User: Here is the target, a ribonuclease P protein component from Methylococcaceae: MRQHRFTRSDRLLNARDYSNVFANASRASNRYFTILRRSNGLAHPRLGLVVAKKNIKKAVQRNRVKRAIRESFRLNKPALPKQDFVVLVKASAADADSKMLRIAWEKLAIHGEKCATY

And the starting nanobody: QVQLQESGGGLVQAGGSLRLSCAASRSLSDDYALNWYRQPPGMQRELVATIILGELIMYADSVKGRFTISRDRARNTVYLQMNSLKPEDTGVYYCNAMDIGGRSTPVPKYWGQGTQVTVSS

The two are predicted to dock like this:
């Protein structure tokens, strides 16, 4: 019944996890996010969030953005590729409501848009 | 078009220190990840340190605690302070600006020409 929990195993946990994503990562960007992702060899996807204070100054807004992305990740885990995702949040995300943030994240993460050249 | 130029490489004894500099020809926004890579002899380049979106600093495990990346925004310069150097740190060190948050394609867009670091035992 509770198949879509967001647990510790769903998260990138340390600098090494993030740096592994940076190398040879697939990149996709829109107005609100840049997503870096890389196959992880696990049975499930993982999520890392980078919500830089210089982009979103108020903690309330950073927490709102994080919650919106985590909720979408939790609900959409079965549809996500088995990859490590680093979500880099742009300043413009502070101007979007939670629904717009979820739509923008899901479009990148689930529908497979890629901006990195091959 | 941004040009990156590394300097500060050289020959140093094991246990020694070097400070690398990467001067950018103009200001780079915080939508870039500012990276240091190294290429050991006969091997592929590997990421050693990064500043993501102007705030998140990350290091490769092999250099953590020994290397420090920093940035001087006024001088458009990124630094790599390398302490407790080991022979396995030998290689060509490249600075890189990765466009990860702008409207451009997210790629490692600008590379320096590299600076040689040689650590003798």
């Amino acid at each position: 019944m509770r198949q879509h929990r967001f647990t510790r195993s769903d998260r990138l946990l340390n600098a090494r996890d993030y740096s592994n994503v940076f190398a040879n990562a697939s990149r996709a960007s829109n107005r609100y996010f840049t997503i870096l992702r890389r196959s992880n060899g696990l049975a499930h996807p993982r999520l890392g969030l980078v919500v830089a204070k210089k982009n979103i100054k108020k903690a309330v807004q950073r927490n709102r953005v994080k919650r919106a992305i985590r909720e979408s990740f939790r609900l959409n885990k079965p549809a996500l590729p088995k990859q490590d995702f680093v979500v880099l949040v742009k300043a413009s995300a502070a101007d979007a409501d939670s629904k717009m943030l979820r739509i923008a994240w899901e479009k990148l993460a689930i529908h497979g848009e890629k901006c990195a050249t091959y | 078009q941004v040009q990156l130029q590394e300097s500060g490489g050289g020959l140093v004894q094991a246990g020694g220190s070097l400070r690398l500099s990467c001067a950018a020809s103009r200001s780079l926004s915080d939508d870039y990840a500012l990276n240091w890579y190294r290429q050991p002899p006969g091997m592929q380049r590997e990421l050693v340190a990064t500043i993501i979106l102007g705030e998140l600093i990350m290091y490769a495990d092999s250099v953590k605690g020994r290397f420090t990346i920093s940035r001087d925004r006024a001088r458009n310069t990124v630094y790599l302070q390398m302490n407790s150097l080991k022979p396995e740190d030998t290689g060509v060190y490249y600075c890189n600006a990765m466009d990860i948050g702008g409207r451009s394609t997210p790629v490692p867009k600008y590379w320096g020409q590299g600076t040689q670091v040689t650590v003798s035992s």

Where do they meet?

Expert: The site spans the target's helix around Tyr18 and Phe22, strand residues Arg27, Val50 and Leu88, and a loop carrying Lys53 and Lys54. The binder uses mostly CDR2, with help from CDR1, CDR3 and the framework. Numbering is sequential along each chain, not by an antibody scheme. All structures and outcomes here are model predictions, untested by experiment.

User: What does Leu56Val/Tyr59Phe/Thr105Ile do to the binder? In CDR2, Leu56 rests on target Val50 and Tyr59 grazes Ala15. CDR3's Thr105 has no stable partner.

Expert: Predicted binding is essentially unchanged, so the starting design remains the parent sequence. The pose shifts, Val56 and Phe59 hold no lasting contact, and Ile105 only brushes target Arg27. The lost contacts seem dispensable in this pose.

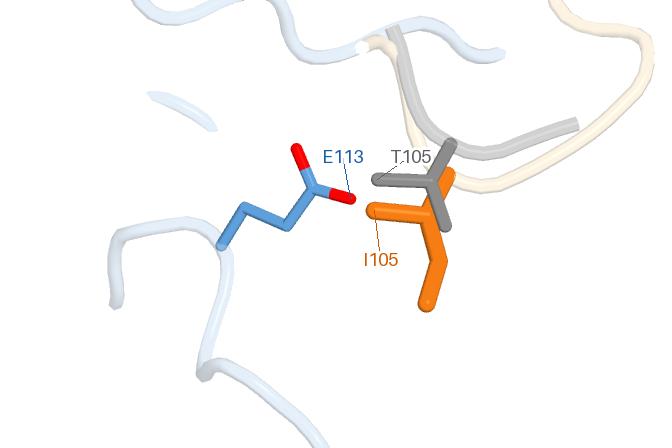
Thr105Ile near target Glu113, with the old binder laid onto the new pose, the old side chain gray, the new one orange and target residues blue. In every panel, a dashed line is a polar contact in that particular model; the text counts only contacts that most of the models share.

User: And Leu53Ile/Leu56Met/Tyr59Lys, all in CDR2? Leu53 lies against target Leu88, Leu56 against Val50, and Tyr59 skims Ala15.

Expert: Predicted binding is greatly improved, and this becomes the parent sequence. In a shifted pose, Ile53 touches target Val50 and Leu88, Met56 moves to Tyr18, and Lys59 still skims Ala15. Binder Tyr37 gains a hydrogen bond to target Ser19, while binder Leu47 and Ile52 reach Ala15 and Tyr18. Fuller coverage of this hydrophobic surface probably helps.

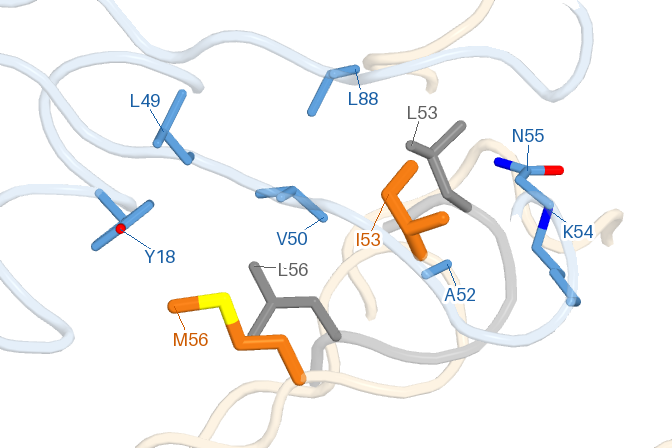
Leu53Ile and Leu56Met with target Tyr18, Val50 and Leu88.

User: What about Ser104Phe/Lys109Arg in CDR3? Ser104's backbone hydrogen-bonds to target Arg27, and Lys109 lies on Ala23, bonding to its backbone.

Expert: Predicted affinity is lower. Phe104 and Arg109 keep those same interactions, so the contacts don't explain the drop.

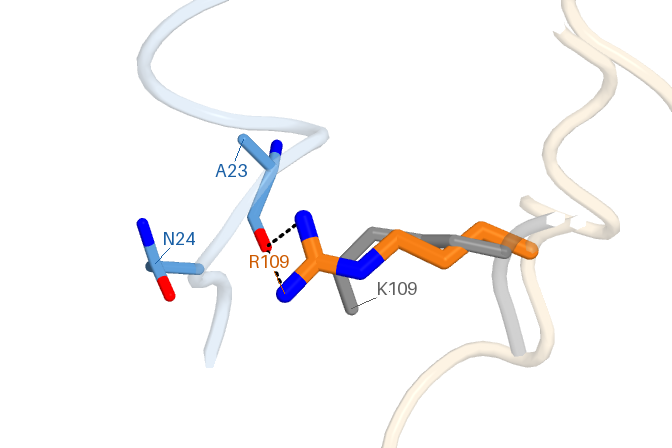
Lys109Arg beside target Ala23 and Asn24.

User: Gly102Asn/Ser104Tyr? Both original residues hydrogen-bond to target Arg27 through their backbones.

Expert: Here predicted binding is sharply reduced. Asn102 keeps its bond, but Tyr104 has no stable contact and binder Ile100 loses its bond to Arg27. Larger side chains may distort the loop.

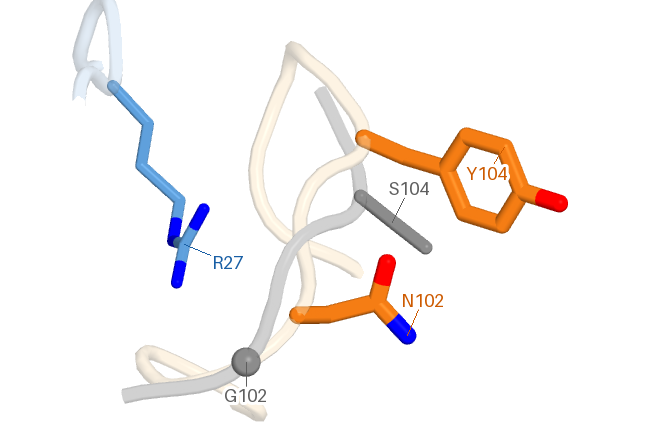
Gly102Asn and Ser104Tyr with target Arg27.

User: How does Glu55Tyr/Met56Glu/Val107Leu fare? CDR2's Glu55 hydrogen-bonds to the backbone of target Lys53 and Lys54, Met56 covers Tyr18, and CDR3's Val107 grazes Phe22, Arg27 and Leu36.

Expert: Predicted affinity is much lower. The pose moves, with Tyr55 on target Val50, Glu56 just reaching Lys53, and Leu107 against Phe22 and Arg27. Binder Ile53 loses its packing and Tyr37 its hydrogen bond. Removing the carboxylate anchor at 55 and putting a charge at 56 probably unseats CDR2.

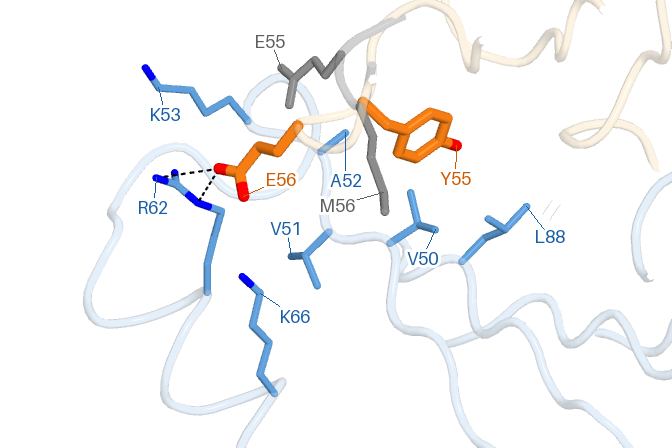
Glu55Tyr and Met56Glu near target Val50, Ala52 and Lys53.

User: Ile53Leu/Lys59Tyr restores two starting residues. Ile53 sits on target Val50 and Leu88, while Lys59 lightly touches Ala15.

Expert: Predicted binding is strongly reduced. The pose shifts: Leu53 makes a backbone bond to target Lys54 instead, Tyr59 skims Arg16 and Ser19, and the helix contacts gained earlier disappear. Met56 alone is evidently insufficient, so Ile53, Lys59 or both matter.

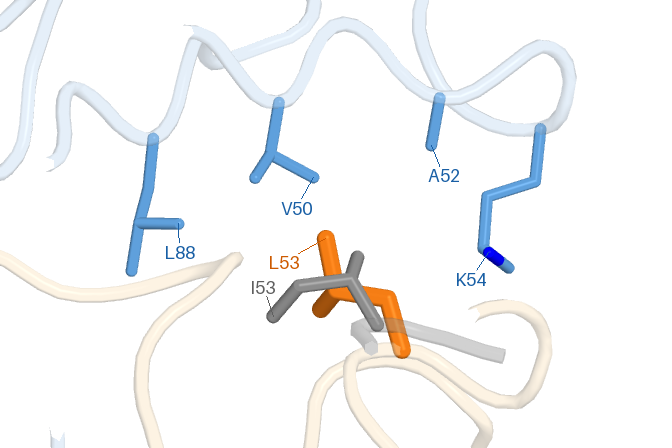
Ile53Leu with target Val50, Lys54 and Leu88.

User: Gly102Ser/Thr105Val? Gly102's backbone bonds to target Arg27, which Thr105 only brushes.

Expert: Predicted affinity is far lower, and no reliable pose emerges, so new contacts can't be assigned. The loop may need a backbone shape that glycine adopts most easily.

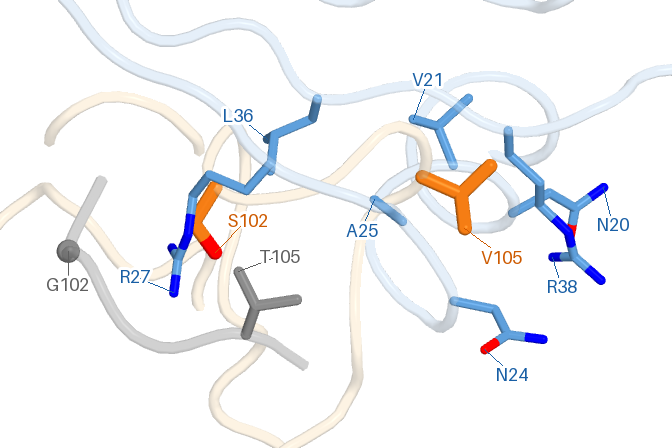
Gly102Ser and Thr105Val laid onto the earlier design's pose, near target Ala25, Arg27 and Leu36.

User: Consider Asp30Asn/Ile53Phe/Val107Asp. CDR1's Asp30 leans on target Lys54, Ile53 on Val50 and Leu88, and Val107 grazes Phe22, Arg27 and Leu36.

Expert: Predicted binding is greatly reduced, again without a trustworthy pose. A ring may crowd position 53, or a charge at 107 may suit its nonpolar neighbors poorly.

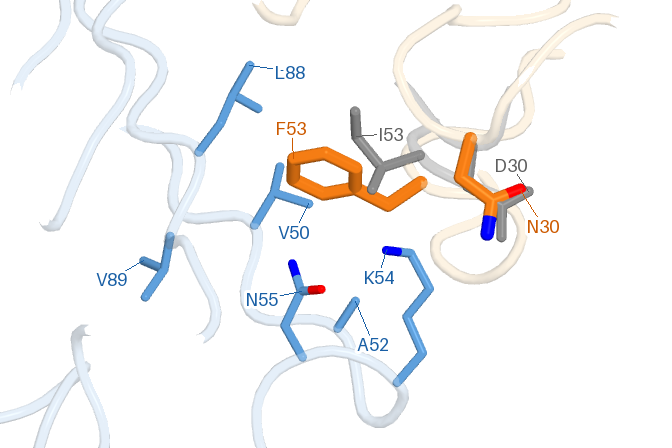
Ile53Phe and Asp30Asn near target Val50, Lys54 and Leu88.

User: And Asp30Gln/Pro106Arg? Asp30 touches target Lys54, and CDR3's Pro106 only just reaches Arg27.

Expert: Predicted affinity is higher, making this the parent sequence. Gln30 stays on target Lys54, which gains a salt bridge to binder Asp31. Arg106's backbone bonds to target Arg27, and binder Ser104 and Thr105 add bonds there. Replacing proline, which is rigid and lacks a backbone NH, plausibly lets the loop settle around Arg27.

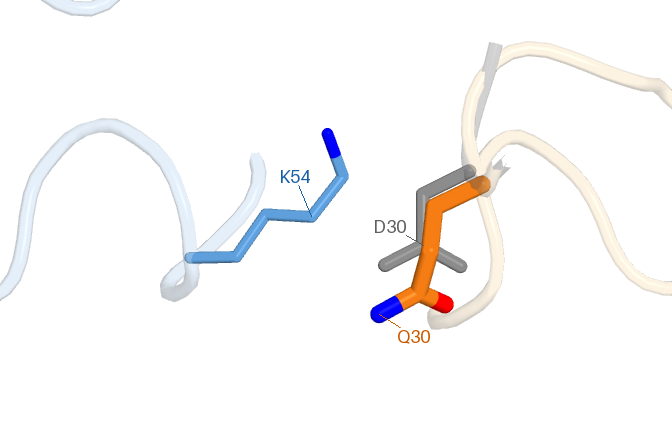
Asp30Gln beside target Lys54.

User: What of Ile52Leu/Gly102Glu/Lys109Phe? CDR2's Ile52 nestles against target Tyr18, Phe22 and Val50, Gly102 bonds to Arg27, and Lys109 to Ala23's backbone.

Expert: Predicted binding is severely reduced, and the pose is too uncertain to interpret. Each substitution alters an interface residue, so none can be singled out.

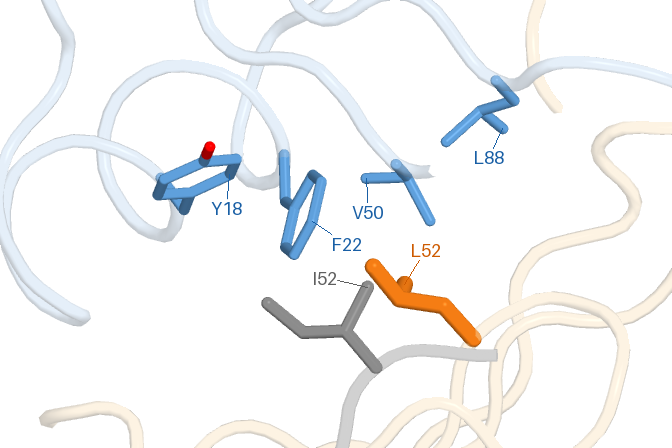
Ile52Leu among target Tyr18, Phe22, Val50 and Leu88.

User: Gly102Tyr/Ser104Tyr? Both backbones bond to target Arg27, as does Ser104's side chain.

Expert: The result is much lower predicted affinity. Tyr102 lies on target Lys90 instead. Tyr104 keeps its backbone bond to Arg27, but binder Ile100 and Arg106 lose theirs. Bulk again seems to disturb this loop.

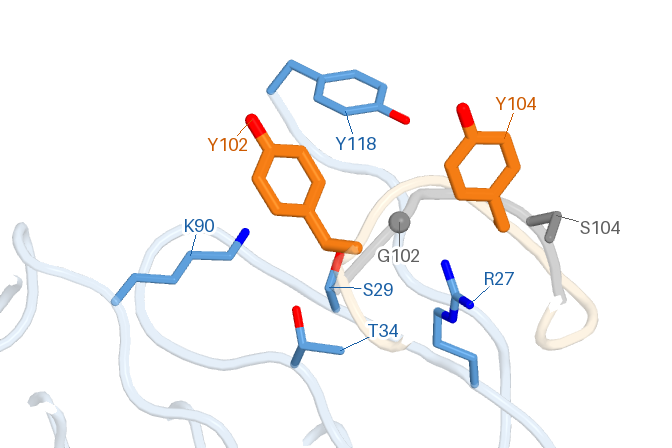
Gly102Tyr and Ser104Tyr near target Arg27 and Lys90.

User: How about Asp31Ile/Ile100Val? CDR1's Asp31 forms a salt bridge with target Lys54. CDR3's Ile100 contacts Phe22, Leu36 and Leu88, and its backbone bonds to Arg27.

Expert: Predicted binding is reduced. Ile31 finds no lasting partner, and the shorter Val100 no longer reaches target Phe22. Either loss could be responsible.

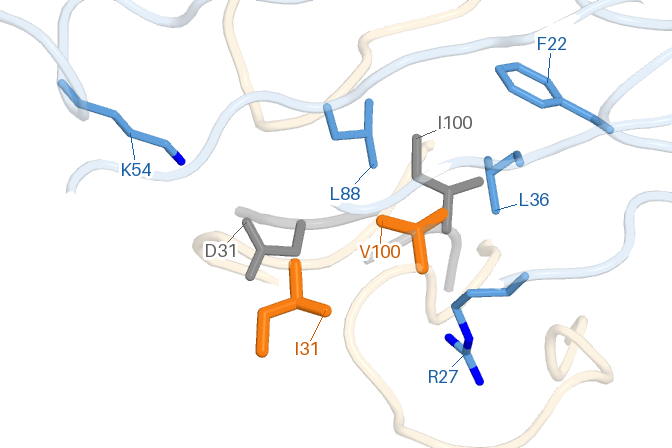
Ile100Val and Asp31Ile with target Phe22, Leu36, Lys54 and Leu88.

User: Met58Phe/Arg103Ala/Lys109Glu? CDR2's Met58 lies across target Asn14, Ala15 and Tyr18. In CDR3, Arg103 brushes Arg27 and Lys109 bonds to Ala23's backbone.

Expert: This design has lower predicted affinity. Phe58 keeps the same partners and Ala103 skims target Arg27 and Tyr118, but Glu109 loses Ala23. A carboxylate cannot donate lysine's hydrogen bond, which may contribute.

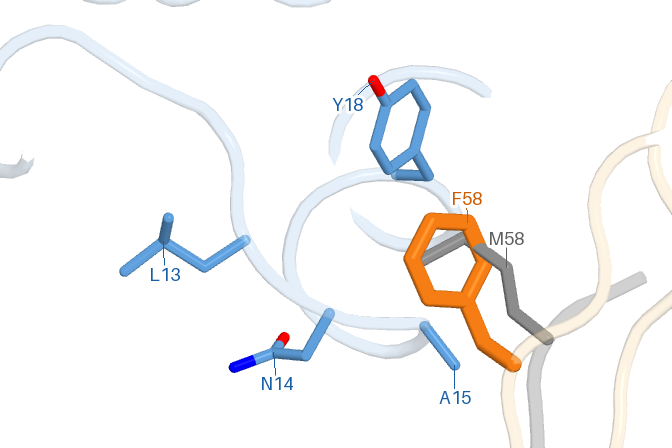
Met58Phe against target Asn14, Ala15 and Tyr18.

User: And Ala33Thr/Ile100Val? CDR1's Ala33 touches target Phe22, as does Ile100, along with Leu36 and Leu88.

Expert: Predicted binding is reduced. Thr33 stays on target Phe22, Val100 drops Leu36, and binder Glu55 loses its bond to target Lys54. Valine has now missed a hydrophobic partner in both designs containing it, suggesting it is too short.

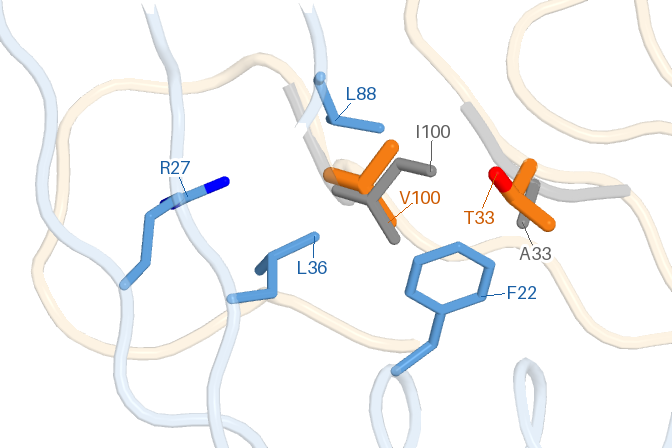
Ile100Val and Ala33Thr near target Phe22, Leu36 and Leu88.

User: What does Met98Ala/Ile100Leu/Ser104Gly do in CDR3? Met98 rests on target Phe22 and Ala23, Ile100 on Phe22, Leu36 and Leu88, and both Ile100 and Ser104 bond to Arg27.

Expert: Predicted binding is about unchanged, and the parent sequence stays. Ala98 loses its contacts, while Leu100 keeps the hydrophobic partners but not the backbone bond. Gly104's backbone still bonds to target Arg27, and binder Arg103's joins it. Gains and losses may cancel.

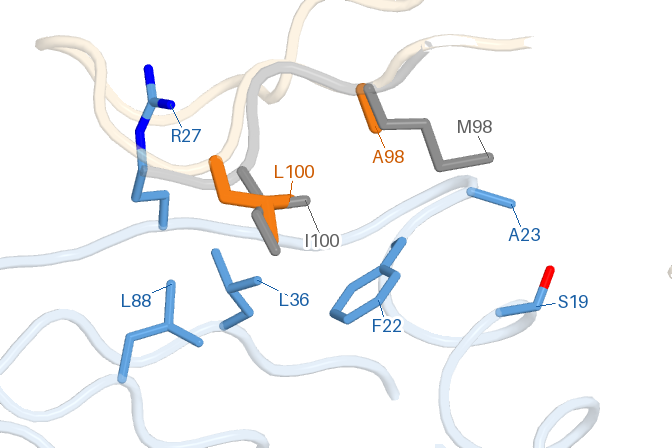
Ile100Leu and Met98Ala with target Phe22, Ala23, Leu36 and Leu88.

User: Asp99Tyr/Thr105Gly/Pro108Trp, also in CDR3? The backbones of Asp99 and Thr105 bond to target Arg27, and Pro108 grazes it.

Expert: Predicted affinity is far lower. Tyr99 and Gly105 only brush target Arg27, and Trp108 has no stable partner. Binder Gly101 gains a bond to Arg27, but Ile100 and Gly102 lose theirs, suggesting a rearranged loop.

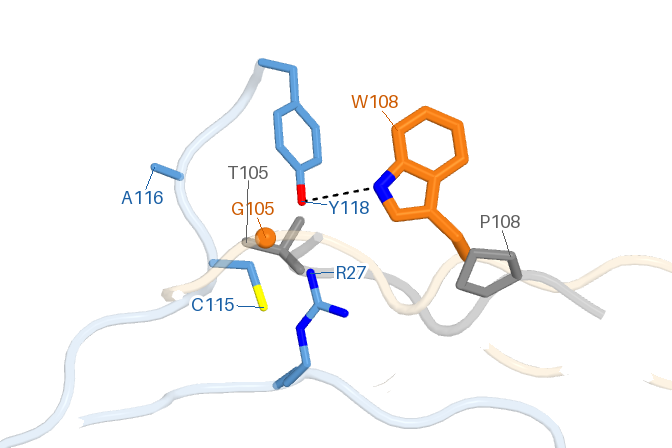
Thr105Gly and Pro108Trp near target Arg27, Cys115 and Tyr118.

User: Gln30Asp/Ser104Gly? Gln30 leans on target Lys54, and Ser104 bonds to Arg27 by both backbone and side chain.

Expert: Predicted binding is improved, giving a new parent sequence. Asp30 touches target Lys54, though binder Asp31's salt bridge goes. Gly104 keeps the backbone bond to target Arg27, binder Arg103 adds one, and binder Met56 reaches target Val50. Glycine's flexibility may help the loop fit, but restoring negative charge near Lys54 could also contribute.

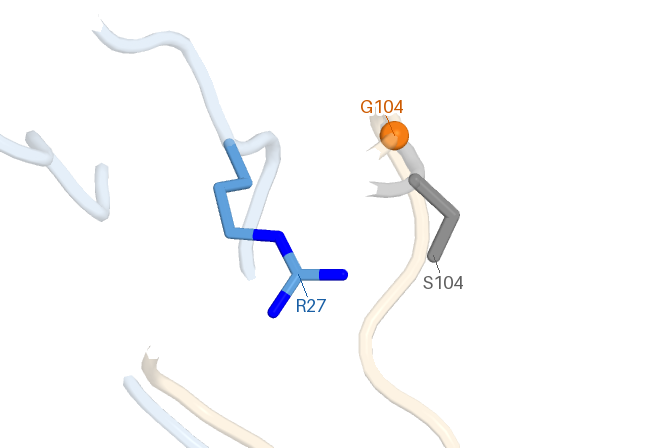
Ser104Gly beside target Arg27.

User: And Glu55Ser/Gly101Met? Glu55 lies along target Ala52, Lys53 and Lys54, bonding to both lysines' backbones. CDR3's Gly101 skims Arg27 and Leu88.

Expert: Predicted affinity is lower. Ser55 touches only target Ala52. Met101 settles on target Leu88, which binder Ile53 leaves. Serine is probably too short and lacks the charge to hold the lysine loop.

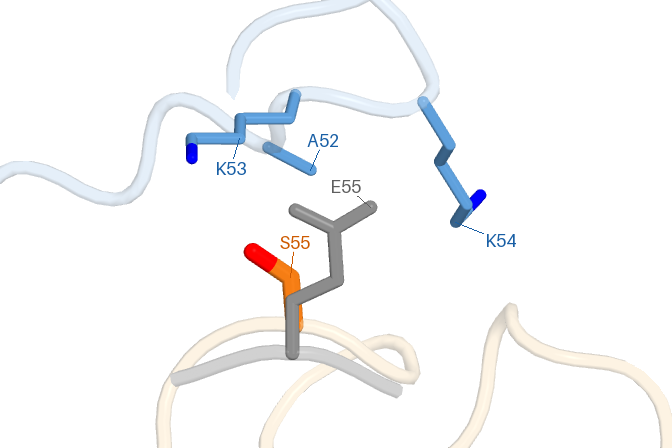
Glu55Ser with target Ala52, Lys53 and Lys54.

User: Which design comes out best overall?

Expert: The one carrying Leu53Ile/Leu56Met/Tyr59Lys/Ser104Gly/Pro106Arg, with a confidently modelled interface and much higher predicted affinity than the start: QVQLQESGGGLVQAGGSLRLSCAASRSLSDDYALNWYRQPPGMQRELVATIIIGEMIMKADSVKGRFTISRDRARNTVYLQMNSLKPEDTGVYYCNAMDIGGRGTRVPKYWGQGTQVTVSS

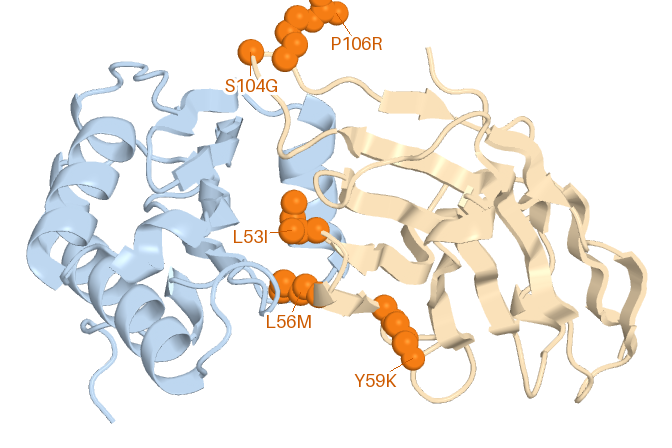
The final complex, with the target pale blue, the binder pale orange and side chains that differ from the start as orange spheres.

User: So what does this target want from a binder?

Expert: The predictions favor aliphatic side chains over the target's Tyr18, Phe22, Leu36, Val50 and Leu88: isoleucine at binder positions 52 and 53, methionine at 56 and 58, and isoleucine or perhaps leucine at 100. Around that patch, they favor binder Glu55 gripping the backbone of target Lys53 and Lys54, Tyr37 bonding to Ser19, and Lys109 to Ala23. Lys59 accompanies the favored pose despite little contact.

Target Arg27 is held through CDR3's backbone, which the predictions favor with glycine at 102 and 104 and arginine in place of proline at 106. They disfavor any tested side chain at 102, aromatics at 104, valine at 100, and replacing Glu55 or Lys109. Since the substitutions come in groups, each single-position preference remains an inference.